# Mutating a nanobody against a cyanobacterial kinase

The starting design is a 116-residue nanobody that sits across strands and loops of a serine/threonine kinase protein from Cyanophyceae, possibly a single domain of it.

Target: MITLSLMNPAQGTSIRDWSFTEETVIRIGRAPDNEVVLLSSVVSRHHVELRRERAHWEIFSLGANGTFIDGEQVTDQAKLMDGATIRLAASGPIIQVKIDHP

Starting nanobody: QVQLQESGGGLVQAGGSLRLSCAASGNTSSIYATGWYRQAPGKEREFVAGIEIGETYYADSVKGRFTISRDNAKNTVYLQMNSLKPEDTAVYYCAAFLLNALGPYWGQGTQVTVSS

This is the structural model for those sequences.
């Protein structure tokens, strides 16, 4: 199971949580066909794709304004670790990741 | 699940105003965002305006003319459309985005026609 939490940066608390148990692809962006829809104007229509690869998750950065994991920009793809913090664009939404192992 | 009922569309002269409504029923507590989209003949559906908790967003083509708002007591989202232009002619759809559900729930659409 993977849980994505939209964070309030001022409070450090979760605004919303999405939980996925069976999905192997999770798309994040402004377009309505994403599994996680974030309507902020700095978020690309298709900004981030998370893919489950056997024993781990990978993150693919697709958005024009970039994707940041724990403050470092992802150039193409990276392994997604439990407890990682994803920021869509440098000034955009913050998603905290929780990965629960079976 | 969630059902959406749109209303308020019609024919209006350029420069006029319309207010669209999107009434939600069913499991509405899981809705985390509501958006208005529009589709003109032969074009793809495009974003118009969206509302999240405490935040509103607009396409550049409608900024300053359209206002999205929410009445939580009625589970209804409104789109106030002012200074309408022929380019705003389209079918307008509302979409509700639910926590832990695949894809949005769409309304049936309401036609807006702006004559010059």
């Amino acid at each position: 199971m993977i849980t994505l939490s939209l964070m309030n940066p001022a409070q450090g608390t979760s605004i919303r949580d999405w939980s996925f148990t069976e999905e192997t692809v999770i798309r994040i962006g402004r377009a309505p066909d994403n599994e996680v829809v974030l309507l902020s104007s700095v978020v690309s229509r298709h900004h981030v794709e998370l893919r489950r690869e056997r024993a781990h998750w990978e993150i693919f950065s697709l958005g024009a304004n970039g994707t940041f994991i724990d403050g470092e920009q992802v150039t193409d793809q990276a392994k997604l670790m439990d407890g990682a913090t994803i920021r869509l664009a440098a000034s955009g939404p913050i998603i905290q990741v929780k990965i629960d192992h079976p | 699940q969630v059902q959406l009922q749109e209303s308020g569309g019609g024919l209006v002269q350029a420069g006029g105003s319309l207010r669209l409504s999107c009434a939600a029923s069913g499991n509405t507590s899981s809705i985390y965002a509501t958006g208005w989209y529009r589709q003109a003949p032969g074009k793809e559906r495009e974003f118009v305006a969206g509302i999240e908790i405490g935040e509103t967003y607009y396409a550049d083509s409608v900024k300053g003319r359209f206002t999205i708002s929410r009445d939580n007591a009625k589970n209804t989202v409104y789109l106030q459309m002012n200074s309408l232009k022929p380019e705003d002619t389209a079918v307008y759809y509302c979409a509700a985005f639910l926590l832990n559900a695949l894809g949005p729930y769409w309304g049936q659409g309401t036609q807006v026609t702006v004559s010059s």

Numbering is sequential along each chain, and residues belong to the nanobody unless marked as the target's. All structures and binding effects here are computed predictions, not laboratory measurements.

In CDR1, Tyr32 rests against target Arg16 and Trp18, as does Leu99 of CDR3. Glu52 and Tyr57 of CDR2 join framework Phe47 around target Leu39. Phe97 and Pro104 of CDR3 meet target Pro32 alongside framework Tyr37 and Trp106. Each mutant is made from, and compared with, the best design so far: the incumbent.

## Mutant 1

Q: Thr34 grazes target Leu39, and Tyr57 lies against target Leu39 and Ser40. Do serine in place of Thr34 and methionine in place of Tyr57 reduce affinity?

A: Yes, predicted affinity decreases. No reliable pose emerges, leaving the cause open.

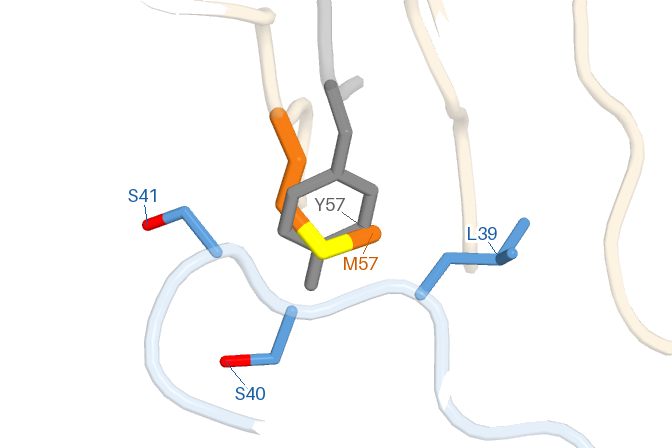
Methionine (orange) in place of Tyr57 (gray), with target Leu39, Ser40 and Ser41 (blue). These views use one predicted model apiece and draw its polar contacts as dashes; the description keeps to bonds found in a majority of the models.

## Mutant 2

Q: Tyr32 hydrogen-bonds to the target's Val37 backbone, and Pro104 contacts target Pro32. Is aspartate in place of Tyr32, with glutamate in place of Pro104, a downgrade?

A: Yes, a predicted downgrade, with an uncertain pose. Carboxylates may be costly to bury where rings sat.

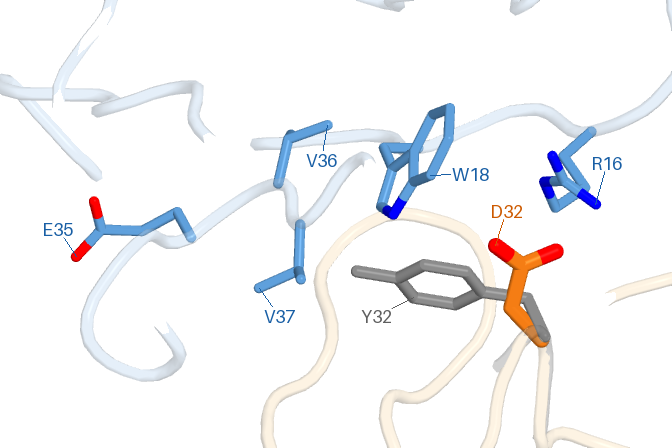
Aspartate in place of Tyr32, overlaid on the incumbent's pose near target Trp18 and Val37.

## Mutant 3

Q: Gly50 brushes target Leu39. Is serine in its place tolerated, along with histidine for Tyr32, aspartate for Tyr57 and leucine for Pro104?

A: No, modelled affinity is lost, and placement is doubtful. Removing two interface tyrosines may sacrifice packing.

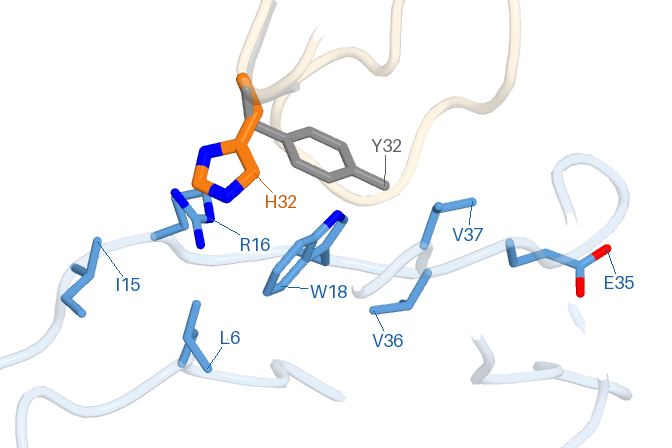
Histidine in place of Tyr32, overlaid near target Arg16 and Trp18.

## Mutant 4

Q: Ile53 in CDR2 just reaches target Arg16. What do phenylalanine in place of Ile53 and histidine in place of Tyr57 do to the complex?

A: They are predicted to strengthen it, making this the incumbent. Phe53 meets target Leu6, Ile15, Arg16 and Trp18, while His57 keeps tyrosine's contacts. Glu52 gains target Leu38, and Tyr32 loses target Arg16. The phenyl ring plausibly covers a largely nonpolar patch beyond isoleucine's reach, though neither mutation is tested alone.

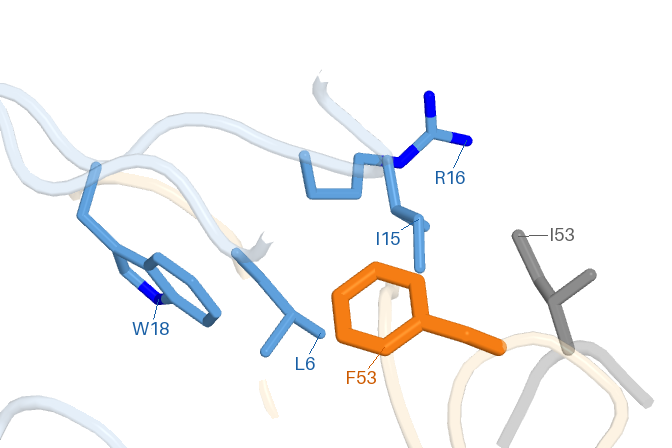
Phenylalanine in place of Ile53, with target Leu6, Ile15, Arg16 and Trp18.

## Mutant 5

Q: Ile51 skims target Leu39, and Pro104 rests on target Pro32. Do tyrosine in place of Ile51 and serine in place of Pro104 reduce affinity?

A: No, predicted affinity increases greatly, and both carry forward. Each new residue only grazes its predecessor's partner, which explains little. Ala101 now meets target Phe20 and Glu23, suggesting that CDR3 resettles.

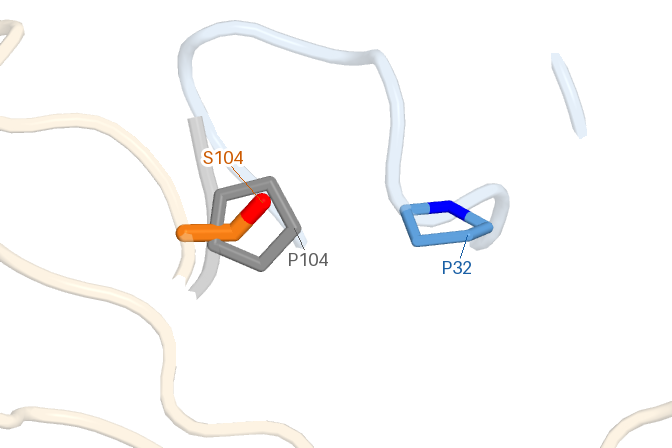
Serine in place of Pro104, with target Pro32.

## Mutant 6

Q: Tyr32 and Leu99 share target Arg16 and Trp18. Is methionine in place of Tyr32, with asparagine in place of Leu99, a downgrade?

A: Yes, a large computed downgrade, without a dependable pose. Losing a ring and adding an amide may spoil nonpolar packing.

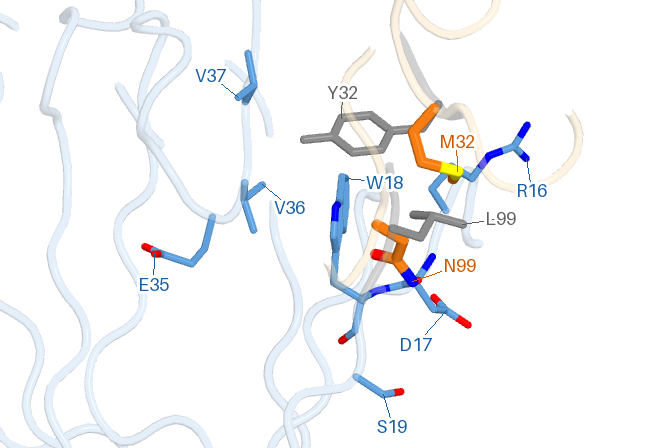
Methionine and asparagine in place of Tyr32 and Leu99, overlaid near target Trp18.

## Mutant 7

Q: Leu99 contacts target Arg16 and Trp18, Asn100 hydrogen-bonds to the target's Ser19 backbone, and Leu102 and Gly103 lack steady partners. Are valine in place of Leu99, aspartate in place of Asn100 and prolines in place of Leu102 and Gly103 tolerated?

A: Yes, predicted affinity even improves, giving a new incumbent. Val99 adds target Asp17, Pro103 meets target Glu35, and Ser29 and Ser30 form backbone hydrogen bonds to target Arg16. Asp100 and Pro102 have no steady partners, Ala101 loses its contacts, and Tyr32 keeps only its hydrogen bond at target Val37. A smaller residue in a stiffer CDR3 may let CDR1 approach.

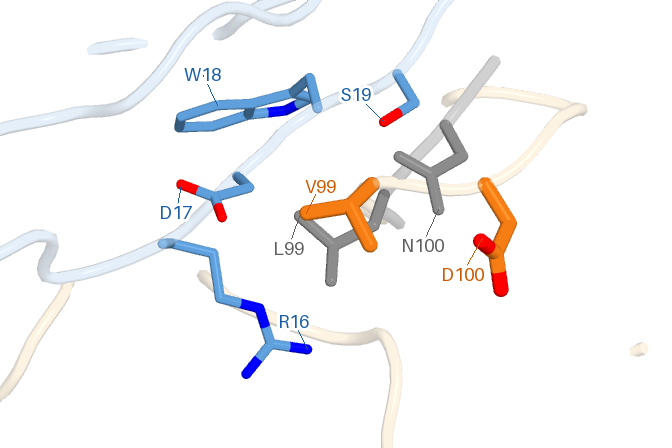
Valine and aspartate in place of Leu99 and Asn100, with target Arg16 through Ser19.

## Mutant 8

Q: Ser30 and Tyr32 both engage target Arg16. What do arginine in place of Ser30 and proline in place of Tyr32 do to the complex?

A: They greatly weaken it in the model, leaving no clear pose. Proline may distort CDR1, and arginine may repel target Arg16.

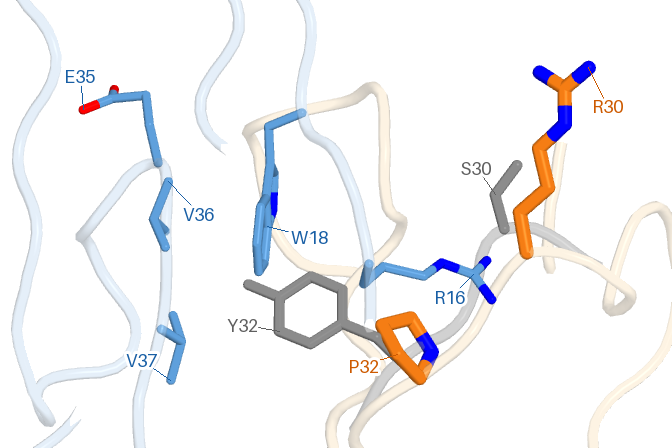
Arginine and proline in place of Ser30 and Tyr32, overlaid near target Arg16.

## Mutant 9

Q: Ile31 grazes target Arg16, Glu52 hydrogen-bonds to the target's Leu39 backbone, Phe53 covers target Leu6, Ile15 and Arg16, and Pro103 meets target Glu35. Do glutamine, tyrosine, tryptophan and histidine in their respective places reduce affinity?

A: Yes, predicted affinity falls sharply, and the pose is unresolved. The larger rings may crowd the interface.

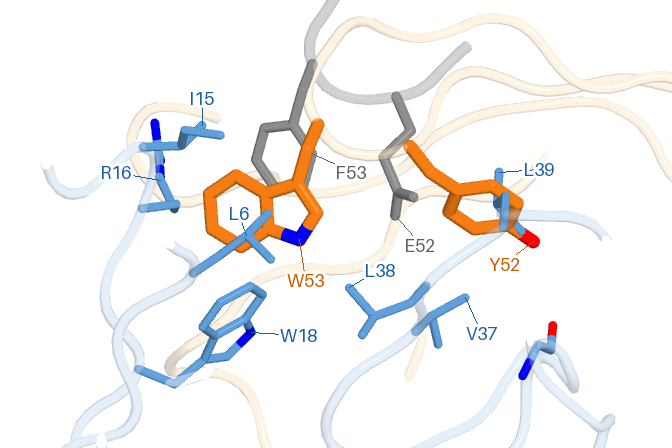
Tyrosine and tryptophan in place of Glu52 and Phe53, overlaid near target Ile15 and Leu39.

## Mutant 10

Q: Tyr32 and Val99 lie against target Arg16 and Trp18. Is arginine in place of each a downgrade?

A: Yes, a severe predicted downgrade, with no trustworthy pose. Positive charges beside target Arg16 are probably repelled.

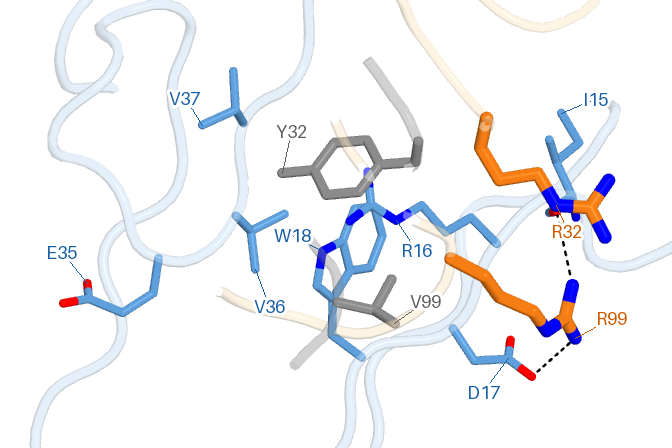
Arginines in place of Tyr32 and Val99, with target Arg16, Asp17 and Trp18.

## Mutant 11

Q: Tyr32 leans on target Trp18, which Leu98 only brushes. Are glycine in place of Tyr32 and proline in place of Leu98 tolerated?

A: No, much of the computed affinity is lost, and placement is uncertain. Glycine offers no side chain, and proline may bend CDR3.

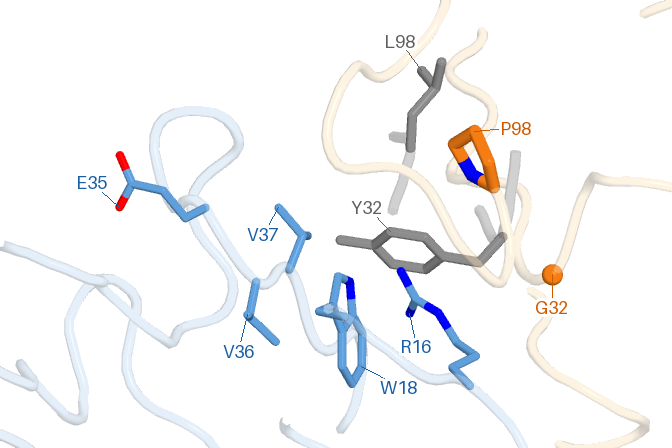
Glycine and proline in place of Tyr32 and Leu98, with target Trp18 and Val37.

## Mutant 12

Q: Tyr32 bonds to the target's Val37 backbone, and Phe97 contacts target Pro32 and Val37. What do phenylalanine in place of Tyr32 and tryptophan in place of Phe97 do to the complex?

A: They are predicted to weaken it greatly, with no convincing pose. Both stay aromatic, so the missing hydroxyl, the bulkier indole or both may be responsible.

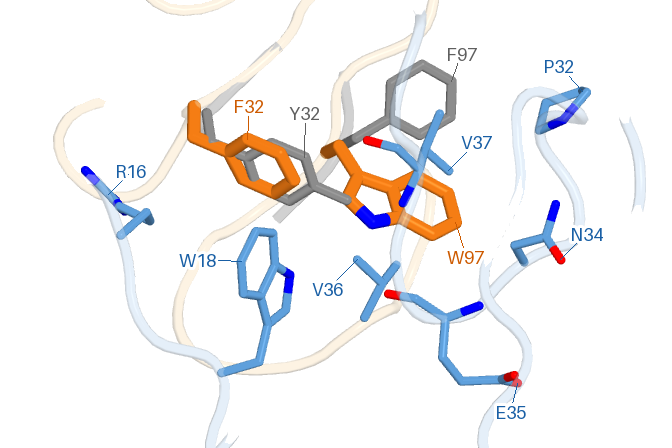
Phenylalanine and tryptophan in place of Tyr32 and Phe97, overlaid near target Pro32 and Val37.

## Mutant 13

Q: Val99 spans target Arg16 through Trp18, and Ser104 skims target Pro32. Do leucine in place of Val99 and proline in place of Ser104 reduce affinity?

A: Yes, predicted affinity drops steeply. Leu99 misses target Asp17, Pro104 only skims target Pro32, and Ser29 and Ser30 lose their bonds to target Arg16. The longer leucine may hold CDR1 away.

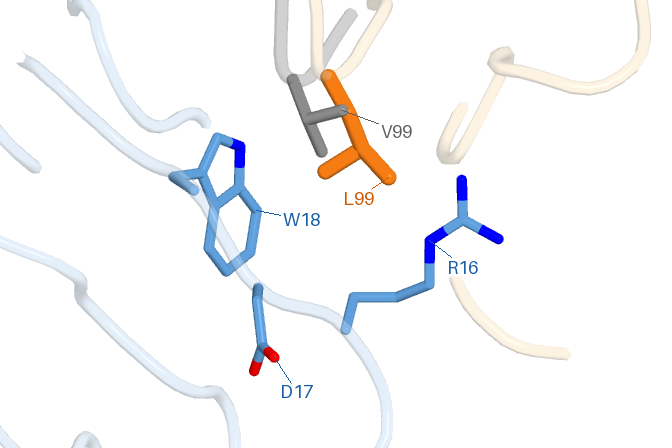
Leucine in place of Val99, with target Arg16, Asp17 and Trp18.

## Mutant 14

Q: Thr28 and Pro102 lack steady contacts, while His57 touches target Leu39 and hydrogen-bonds to its backbone. Is isoleucine in place of Thr28, with tyrosine for His57 and leucines for Val99 and Pro102, a downgrade?

A: Yes, a large modelled downgrade. Ile28 stays unengaged, Tyr57 trades the hydrogen bond for contact with target Ser40, and Leu102 reaches target Glu35. Leu99 misses target Asp17, and the CDR1 serines' bonds vanish again. Added packing apparently cannot offset these losses.

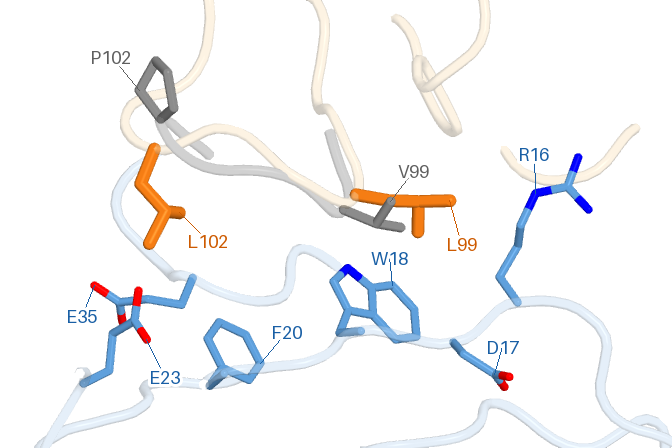
Leucines in place of Val99 and Pro102, with target Arg16, Trp18 and Glu35.

## Mutant 15

Q: Glu52 contacts target Leu38 and Leu39, and Ser104 brushes target Pro32. Are methionine in place of Glu52 and valine in place of Ser104 tolerated?

A: No, predicted affinity falls heavily, without a reliable pose. Methionine probably cannot replace glutamate's hydrogen bond.

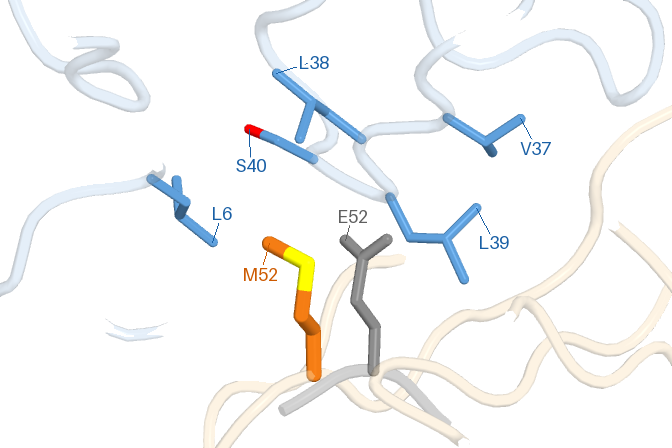
Methionine in place of Glu52, with target Leu38 and Leu39.

## Mutant 16

Q: Tyr51 grazes target Leu39, and Val99 lines target Arg16 through Trp18. What do isoleucine in place of Tyr51 and leucine in place of Val99 do to the complex?

A: They weaken the modelled complex. Ile51 still grazes target Leu39, Leu99 misses target Asp17, and Ser29, Ser30 and Tyr32 lose their hold on target Arg16. Every return to Leu99 coincides with losing the serines' bonds, which implicates it without isolating it.

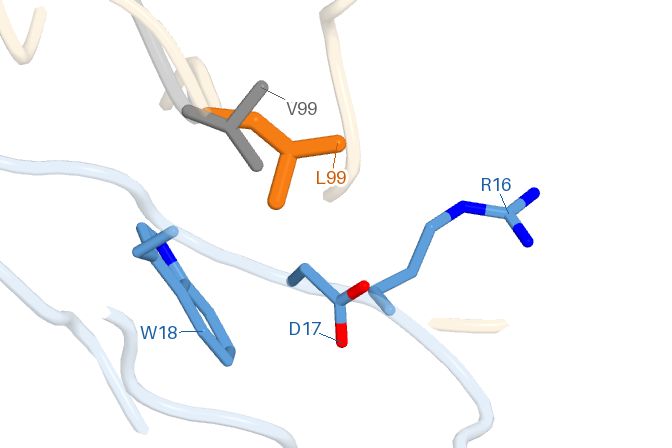
Leucine in place of Val99, beside target Arg16 through Trp18.

## Mutant 17

Q: Gly50 skims target Leu39, whose backbone bonds to Glu52. Do valine in place of Gly50 and tyrosine in place of Glu52 reduce affinity?

A: Yes, predicted affinity decreases greatly, and the pose is unclear. Crowding and loss of the hydrogen bond are both plausible causes.

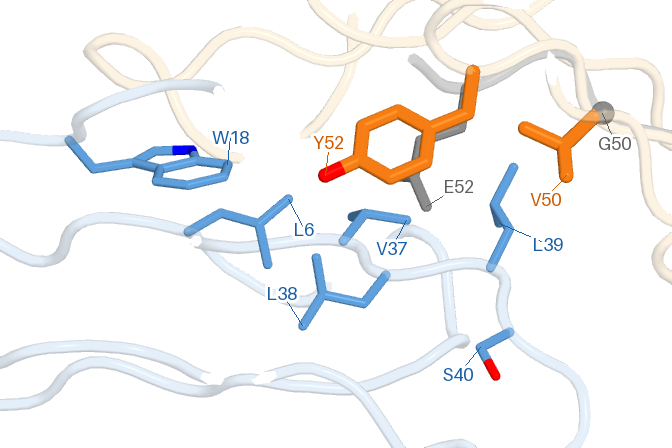
Valine and tyrosine in place of Gly50 and Glu52, overlaid near target Leu38 and Leu39.

## What the target wants

The best design is mutant 7, predicted to bind far better than the start, with a confidently modelled interface. It carries Tyr51, Phe53, His57, Val99, Asp100, Pro102, Pro103 and Ser104.

Final nanobody: QVQLQESGGGLVQAGGSLRLSCAASGNTSSIYATGWYRQAPGKEREFVAGYEFGETHYADSVKGRFTISRDNAKNTVYLQMNSLKPEDTAVYYCAAFLVDAPPSYWGQGTQVTVSS

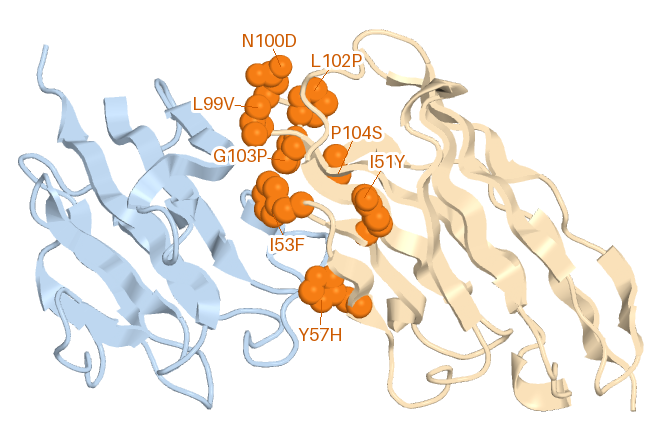
The final complex, with the target pale blue, the nanobody pale orange and mutated side chains as orange spheres.

The predictions favor close packing along target Arg16 through Trp18, with tyrosine at binder position 32, also bonding to the target's Val37 backbone, and compact valine at 99, accompanied by backbone bonds from Ser29 and Ser30. They favor Phe53 over target Leu6 and Ile15, and hydrogen-bonding Glu52 and His57 beside Phe47 at target Leu39. Aromatic Tyr37, Phe97 and Trp106 cover target Pro32, while Pro103 meets target Glu35.

The predictions disfavor replacing Tyr32 or Glu52, putting longer or polar residues at 99, adding positive charge near target Arg16, and adding bulk around target Leu39. Because every mutant combines mutations, these preferences for single positions remain inferences.